Side-chain recognition between a minibinder and a DAGKc domain-containing protein

The target is a DAGKc domain-containing protein from Sphingomonadales.

Target sequence: MIDTQDVWLVANPSSGSNDDDALEALSHHCQSAGLCLTRRIAFPKESLPTPAELDAAGLTLIAVFAGDGTINALVDALKGWSGAVLVLPGGTMNLLSLRLHGPRSSEEIVQSVVRGDARRVRLSAVRCDDHIALAGLLVGPATAWGDVREAMRELKLASVVEETVAAMNESTEGVPVRCTDPVAGRAEGYPLLMVTPERGDFSIKAYHAEGMVEYAKQGLAILRRNFRDGPHDDLGNYTTMRIESADGTDIPLLVDGEAVESGASVNLALDECGVDLIATGEG

Starting binder sequence: NETDDIMEKLQMLMILQWMAQQAIKRLSKKLKKTDDKEKIEKLIKALEKIIEILDELMEEVGKQ

Folding the sequences together gives this model.
Amino acid sequence: MIDTQDVWLVANPSSGSNDDDALEALSHHCQSAGLCLTRRIAFPKESLPTPAELDAAGLTLIAVFAGDGTINALVDALKGWSGAVLVLPGGTMNLLSLRLHGPRSSEEIVQSVVRGDARRVRLSAVRCDDHIALAGLLVGPATAWGDVREAMRELKLASVVEETVAAMNESTEGVPVRCTDPVAGRAEGYPLLMVTPERGDFSIKAYHAEGMVEYAKQGLAILRRNFRDGPHDDLGNYTTMRIESADGTDIPLLVDGEAVESGASVNLALDECGVDLIATGEG
Amino acid sequence: NETDDIMEKLQMLMILQWMAQQAIKRLSKKLKKTDDKEKIEKLIKALEKIIEILDELMEEVGKQ
Repeated sequence: MIDTQDVWLVANPSSGSNDDDALEALSHHCQSAGLCLTRRIAFPKESLPTPAELDAAGLTLIAVFAGDGTINALVDALKGWSGAVLVLPGGTMNLLSLRLHGPRSSEEIVQSVVRGDARRVRLSAVRCDDHIALAGLLVGPATAWGDVREAMRELKLASVVEETVAAMNESTEGVPVRCTDPVAGRAEGYPLLMVTPERGDFSIKAYHAEGMVEYAKQGLAILRRNFRDGPHDDLGNYTTMRIESADGTDIPLLVDGEAVESGASVNLALDECGVDLIATGEG
Repeated sequence: NETDDIMEKLQMLMILQWMAQQAIKRLSKKLKKTDDKEKIEKLIKALEKIIEILDELMEEVGKQ
């Protein structure tokens, strides 16, 4: 087996974990392991490569060290390419890296790949109209903050507690969203639905006002404890779902952590990532 | 397991950040209607600070 491989790297140097020192360390880990970084692409300043450009360069692997939004854009650009994408945790949340590798560092991921302790996967995804969610989708206005004063004081956020509560009270306008085809959940709808790709389907959790309060309190006060299923409705698993605004106003969407515009309804369908990804975790 | 626990924490922090972002969007629309723009601007700034703190917490959770 040839122990070296040419790879291009897509990076977003503006994101949190993606500074010059992190990029240099990554380059060192790759070169030491036999992944020869022959080109860096600084997205979005530089255009993402096409499958034709990667094939002309003789590449079968491209790496991306960025947040989930840049990874989503690269995957879309490489739809149908016969090679694979190596996702590395170069952003804030790194949900896709967590899905593919678990909580491994870039160094650990690169080492697993070079050892041959990796596989190619065609990851399941959720198509929401013209968008594709690889890690998850939030749908709805998210209007229920609840009373989080005590949790904020425990995090020593005293200077903003009352303004935050006042902001919540001044921002109560929001139209719930409903699952209408198939019909699921409450007839009045929910301020928030969380849609998560699974193996062979996607799941929907629906958050009513009091459930979001409990999750907010847990998220602010008890970050180091394991979360349990909170007071939400589990609407089950689907391969399609239509979600509608209760009054025909536009539905707020968050696709893999990026806000996008939509209309008064959105159609979800199970889909696949359009290019193979490298996985090193058990998932 | 550890991966699922981290994912749940990140999803919660993402929901909180989305709530704050949507609240900012609604408050920004209110600026056209209000007689007290300074009040609404102060509320927006508090939510922006919460978002910054949530970003920091997400980075901490991701490093576990």

None of these binders has been made or assayed; all structures and binding effects are computed predictions.

The first variant carries G62N, near the end of the binder's second helix, where glycine has no lasting contact with the target. Predicted affinity increases relative to the starting sequence. The asparagine hydrogen-bonds to the backbone of target T92 and M93, probably fastening the helix end to a loop whose polar groups glycine leaves unused. G62N enters the parent sequence, the best design so far, on which each new variant is built.

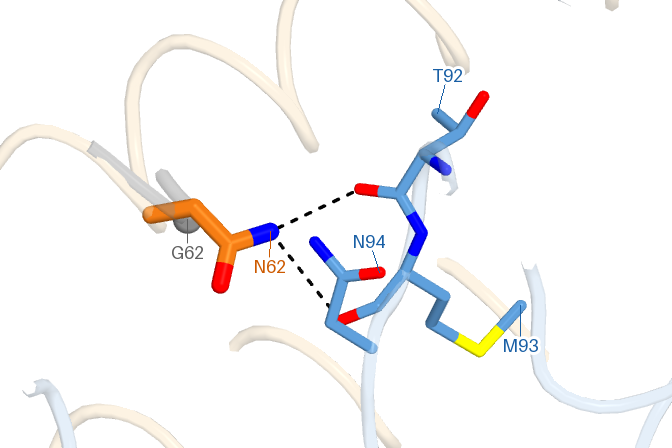
G62N beside target T92, M93 and N94, with the old side chain in gray, the new one in orange and target residues in blue. In every panel, a dashed line is a polar contact in that particular model; only those that persist from model to model count as bonds in the text.

L10R, in the binder's first helix, replaces a leucine resting against target L95. The predicted effect is strongly unfavorable for binding. Arginine reaches target L95 and L98 and hydrogen-bonds to the backbone of M93 and N94, but binder W18 and N62 lose their bonds to the backbone of target G140 and M93, respectively. A long, charged side chain seems to fit poorly among these leucines and to disturb other anchors. The parent sequence is kept.

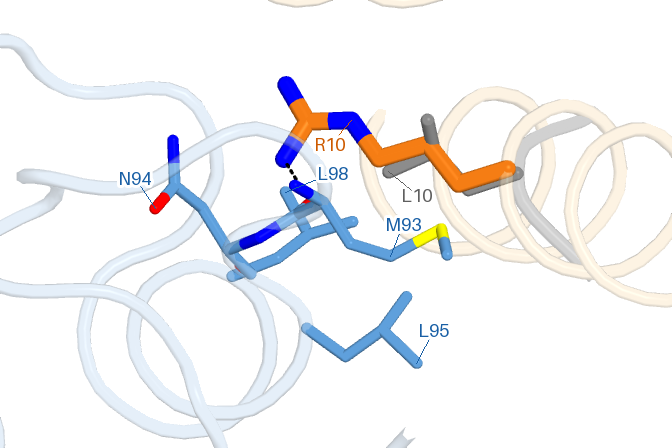
L10R with target M93, N94, L95 and L98.

The next variant combines I15K and A23D in the first helix. Binder I15 sits against target L138, L192, Y207 and Y215, while A23 only grazes S171. The pair likely disfavors complex formation and is dropped. Lysine keeps the isoleucine's partners and adds contact with target M194, a hydrogen bond to Y207 and a salt bridge with D229; aspartate meets target M168. Placing charges against nonpolar surfaces may cost more than the new bonds return, though the two mutations cannot be judged separately.

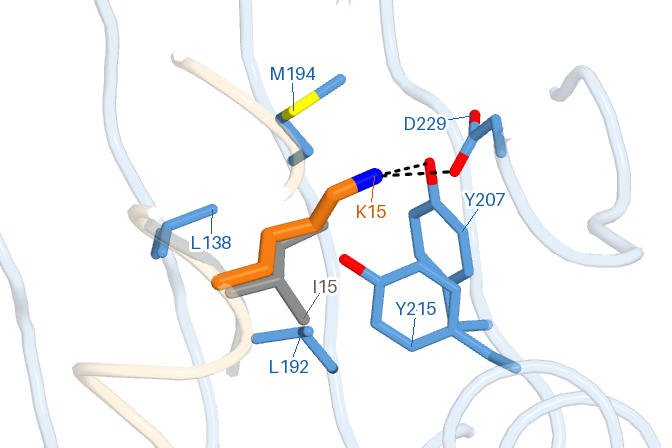
I15K with target L138, L192, M194, Y207, Y215 and D229.

W18M exchanges a first-helix tryptophan that lies against target L138, P252, L253, L254 and A259 and hydrogen-bonds to the backbone of G140. The modelled interface is plausibly less stable afterward, so tryptophan stays. Methionine retains most of the nonpolar neighbors and reaches target L192, but loses A259 and the hydrogen bond. The site appears to reward the indole ring for offering both a broad surface and an NH donor.

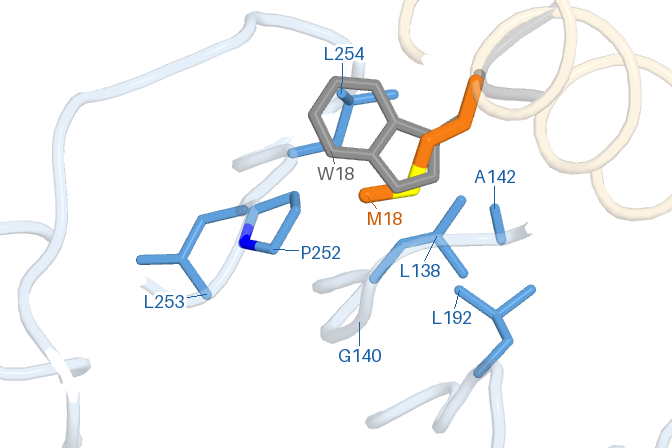
W18M with target L138, G140, A142, L192, P252, L253 and L254.

I15L alters only the branching of the binder side chain that contacts target L138, L192, Y207 and Y215. Predicted affinity decreases sharply against the parent sequence, which is retained. The variant cannot be placed reliably on the target, so there are no new contacts to interpret. Since this isomer fares even worse than the variant containing K15, the shape of isoleucine may matter beyond its hydrophobicity.

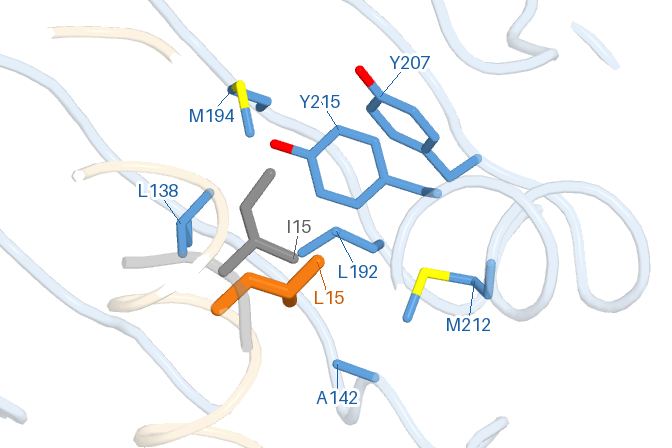
I15L with target L138, A142, L192, M194, Y207, M212 and Y215.

Q11E puts a negative charge on a first-helix residue that touches target M194. The effect is computed to be unfavorable for binding, and glutamine is kept. Glutamate still touches M194, while contact with target L95 is gained by binder M7 and lost by M14. These small shifts explain little; one possibility is that the carboxylate sheds water without finding a compensating partner.

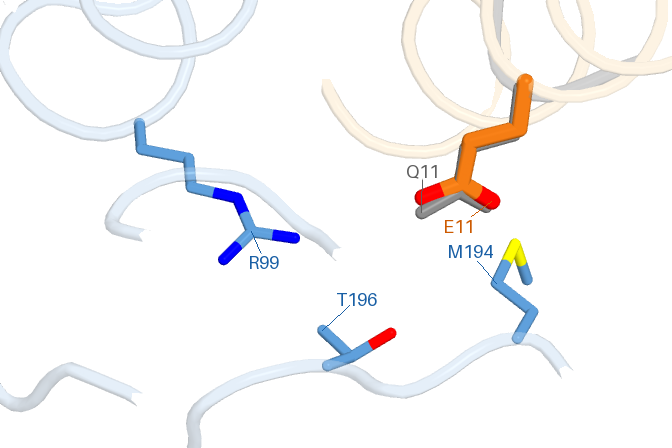
Q11E with target R99, M194 and T196.

L10P and Q22N come together in the first helix, where the leucine contacts target L95 and the glutamine contacts P252. The combination is expected to disfavor complex formation strongly and is discarded. Proline touches target L98 instead, and asparagine lies against P141, hydrogen-bonding to its backbone. Binder T3 and I6 both lose target L98. Proline lacks the amide hydrogen that a helix needs, so distortion is a reasonable suspicion, but Q22N may also contribute.

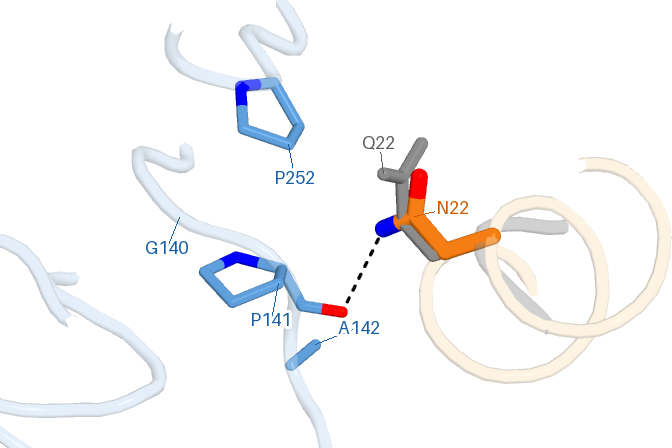
Q22N with target G140, P141, A142 and P252.

M19L changes a first-helix methionine in contact with target A142 and M212. The interface is predicted to be much less stable, and the parent sequence stands. Leucine keeps both partners and, like binder L16, gains target W145, but binder W18 loses its hydrogen bond to the G140 backbone. A branched side chain may crowd a space that flexible methionine can thread through, shifting the nearby tryptophan.

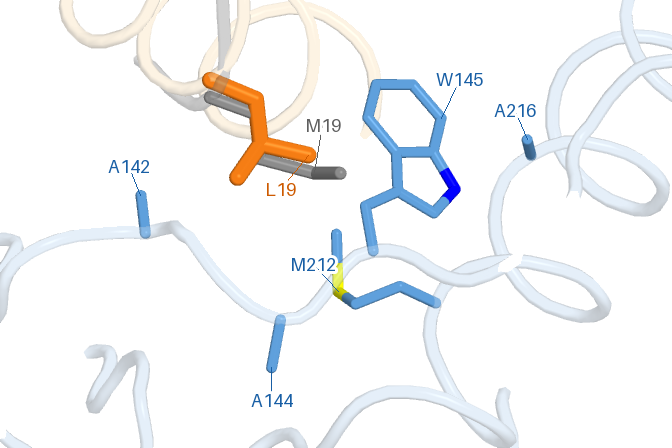
M19L with target A142, A144, W145, M212 and A216.

Another variant pairs T3V with R26H, both in the first helix. Binder T3 touches target L98, while R26 lies along S171 and E173 and hydrogen-bonds to their backbone and that of P141. Predicted affinity is roughly maintained, and neither mutation is adopted. Valine keeps L98; histidine stays against S171 and E173 but bonds to the backbone of target E170 instead. Both positions may be tolerant, or opposing effects may cancel.

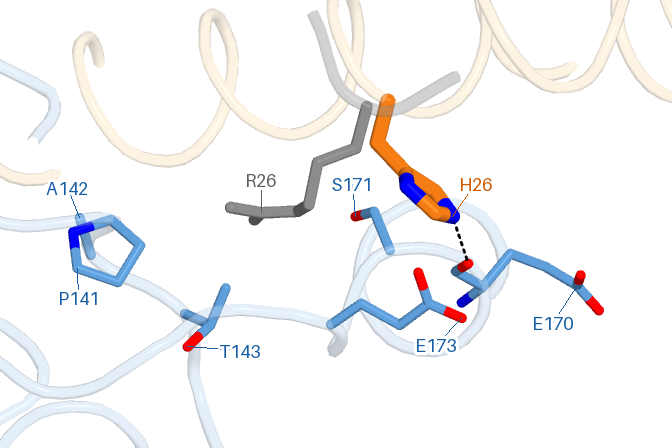
R26H with target P141, A142, T143, E170, S171 and E173.

M14R is accompanied by V61S. In the first helix, M14 nestles among target M93, L95, L138 and L254; in the second, V61 just brushes L223. The computed effect is highly unfavorable for binding, and both original residues stay. Arginine keeps M93 and L254 and hydrogen-bonds to the backbone of target G257, but gives up L95 and L138. Serine makes no persistent contact. A charge in the nonpolar cluster is the likelier cause, although it is not tested alone.

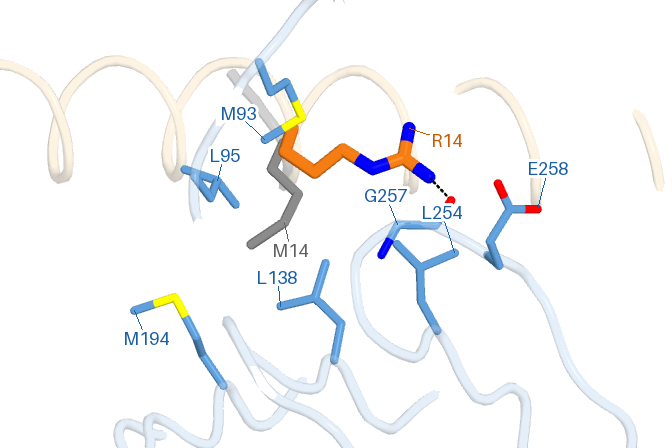
M14R with target M93, L95, L138, M194, L254, G257 and E258.

Q21N shortens a first-helix side chain that has no stable contact with the target. The mutation likely disfavors complex formation and is not kept. Asparagine finds no partner either, so contacts do not account for the result. Its lower helix propensity is a possible explanation.

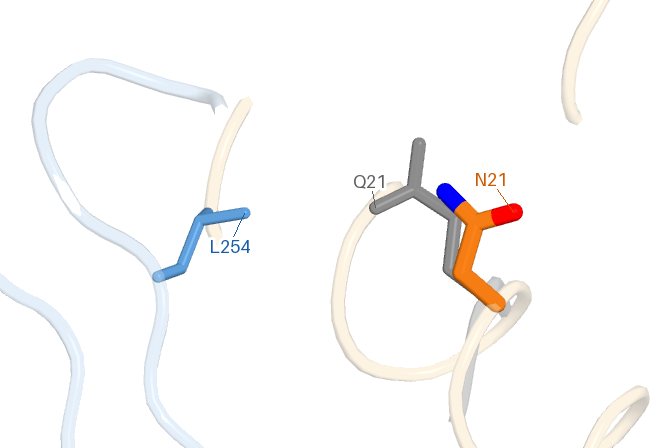
Q21N with target L254.

M12Q and I50Q place a glutamine in each helix. Binder M12 contacts target Y215, Q218, G219, I222 and F227, whereas I50 only skims M152, L157, V160 and T164. The modelled interface is plausibly more stable with this pair, and both mutations join G62N in the parent sequence. Q12 lies against target Y215, F227 and D229, and Q50 hydrogen-bonds to the backbone of G219. Elsewhere, binder R26 gains a hydrogen bond to target T143, and binder E60 a salt bridge with target R225. Neutral amides may suit this partly polar region and let the helices settle differently, but the credit cannot be divided between them.

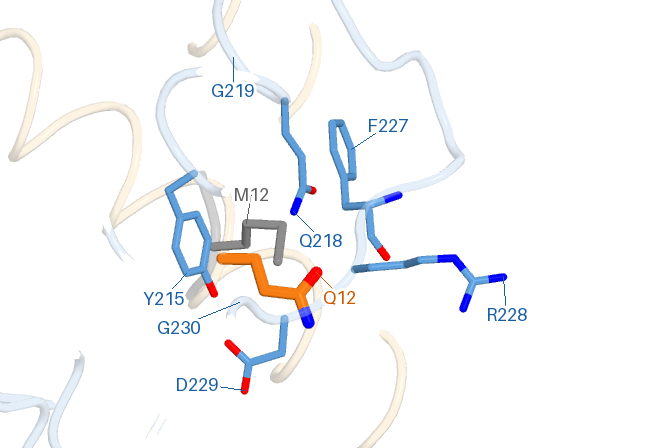
M12Q with target Y215, Q218, G219, F227, R228, D229 and G230.

L43K and E59R both lie in the second helix. The leucine covers target A166, A167 and E170, and the glutamate is at the edge of contact with T92. Predicted affinity decreases relative to the new parent sequence, which is retained. Lysine forms a salt bridge with E170 but loses A166, and binder K39 loses its own bridge to E170. Arginine remains marginal to T92. The lysine may merely displace an existing ion pair at the expense of nonpolar contact, though E59R could share responsibility.

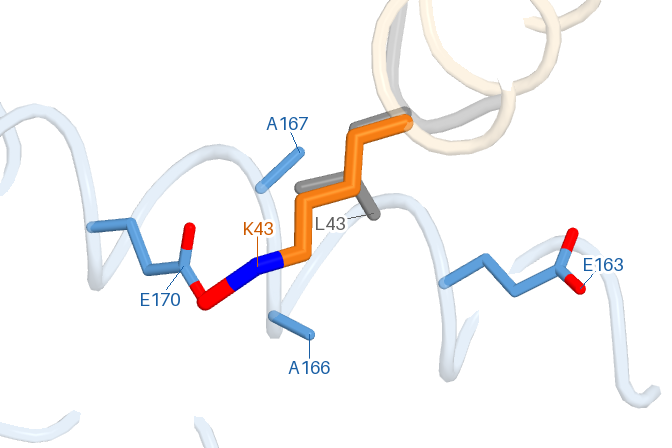
L43K with target E163, A166, A167 and E170.

L13P and A46Q replace a first-helix leucine touching target F227 and a second-helix alanine touching target E163. The predicted effect is severely unfavorable for binding, and neither is carried forward. No dependable bound arrangement emerges. Proline could disrupt the helix that holds the main nonpolar contacts, and glutamine could crowd the target, but these possibilities are not separated.

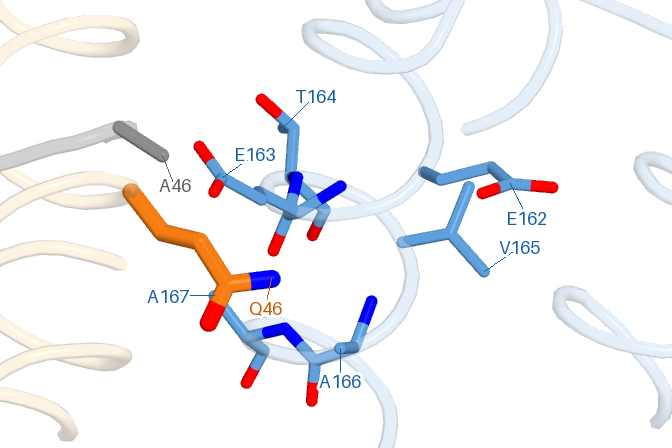
A46Q, with the variant overlaid on the parent's pose, beside target E162, E163, T164, V165, A166 and A167.

L43F and L57N change second-helix leucines, the former against target A166, A167 and E170, the latter only lightly touching F227. Together they likely leave complex formation about unaffected, and the parent sequence is unchanged. Phenylalanine keeps the same partners, and asparagine only grazes target R224. Set beside the L43K variant, this suggests that nonpolar character matters more than exact shape at position 43, although both comparisons include a second mutation.

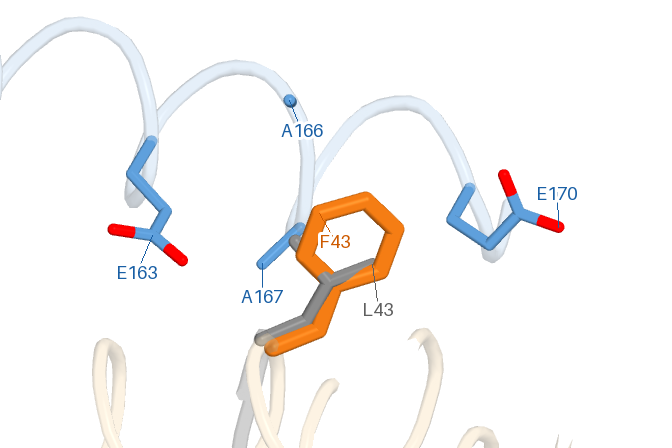
L43F with target E163, A166, A167 and E170.

The best design overall carries M12Q, I50Q and G62N. It is predicted to bind far better than the starting sequence, with a confidently modelled interface.

Final binder sequence: NETDDIMEKLQQLMILQWMAQQAIKRLSKKLKKTDDKEKIEKLIKALEKQIEILDELMEEVNKQ

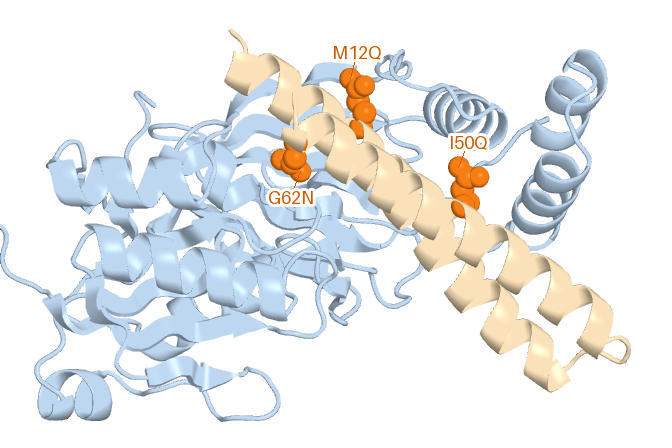
The whole final complex, with the target in pale blue, the binder in pale orange and side chains that differ from the start as orange spheres.

For this target, the predictions favor an unbroken first helix with a closely fitted nonpolar face. That face carries binder L10 against target L95, M14 among target M93, L95, L138 and L254, I15 against target L138, L192, Y207 and Y215, and M19 against target A142 and M212. Binder W18 supplies both bulk and a hydrogen bond to the target's G140 backbone. Shape appears critical at positions 15 and 19, where even leucine is a poor substitute.

Around this core, the models favor neutral amides: N62 at the target's T92 and M93 backbone, Q12 and Q50 as a pair near target Y215 and G219, and glutamine retained at binder positions 11 and 21. Binder position 26 appears to accept arginine or histidine near target S171, and position 43 leucine or phenylalanine over target A166 and A167. The predictions argue against helical prolines and against charges on the nonpolar face, even where a charged side chain gains a hydrogen bond or salt bridge.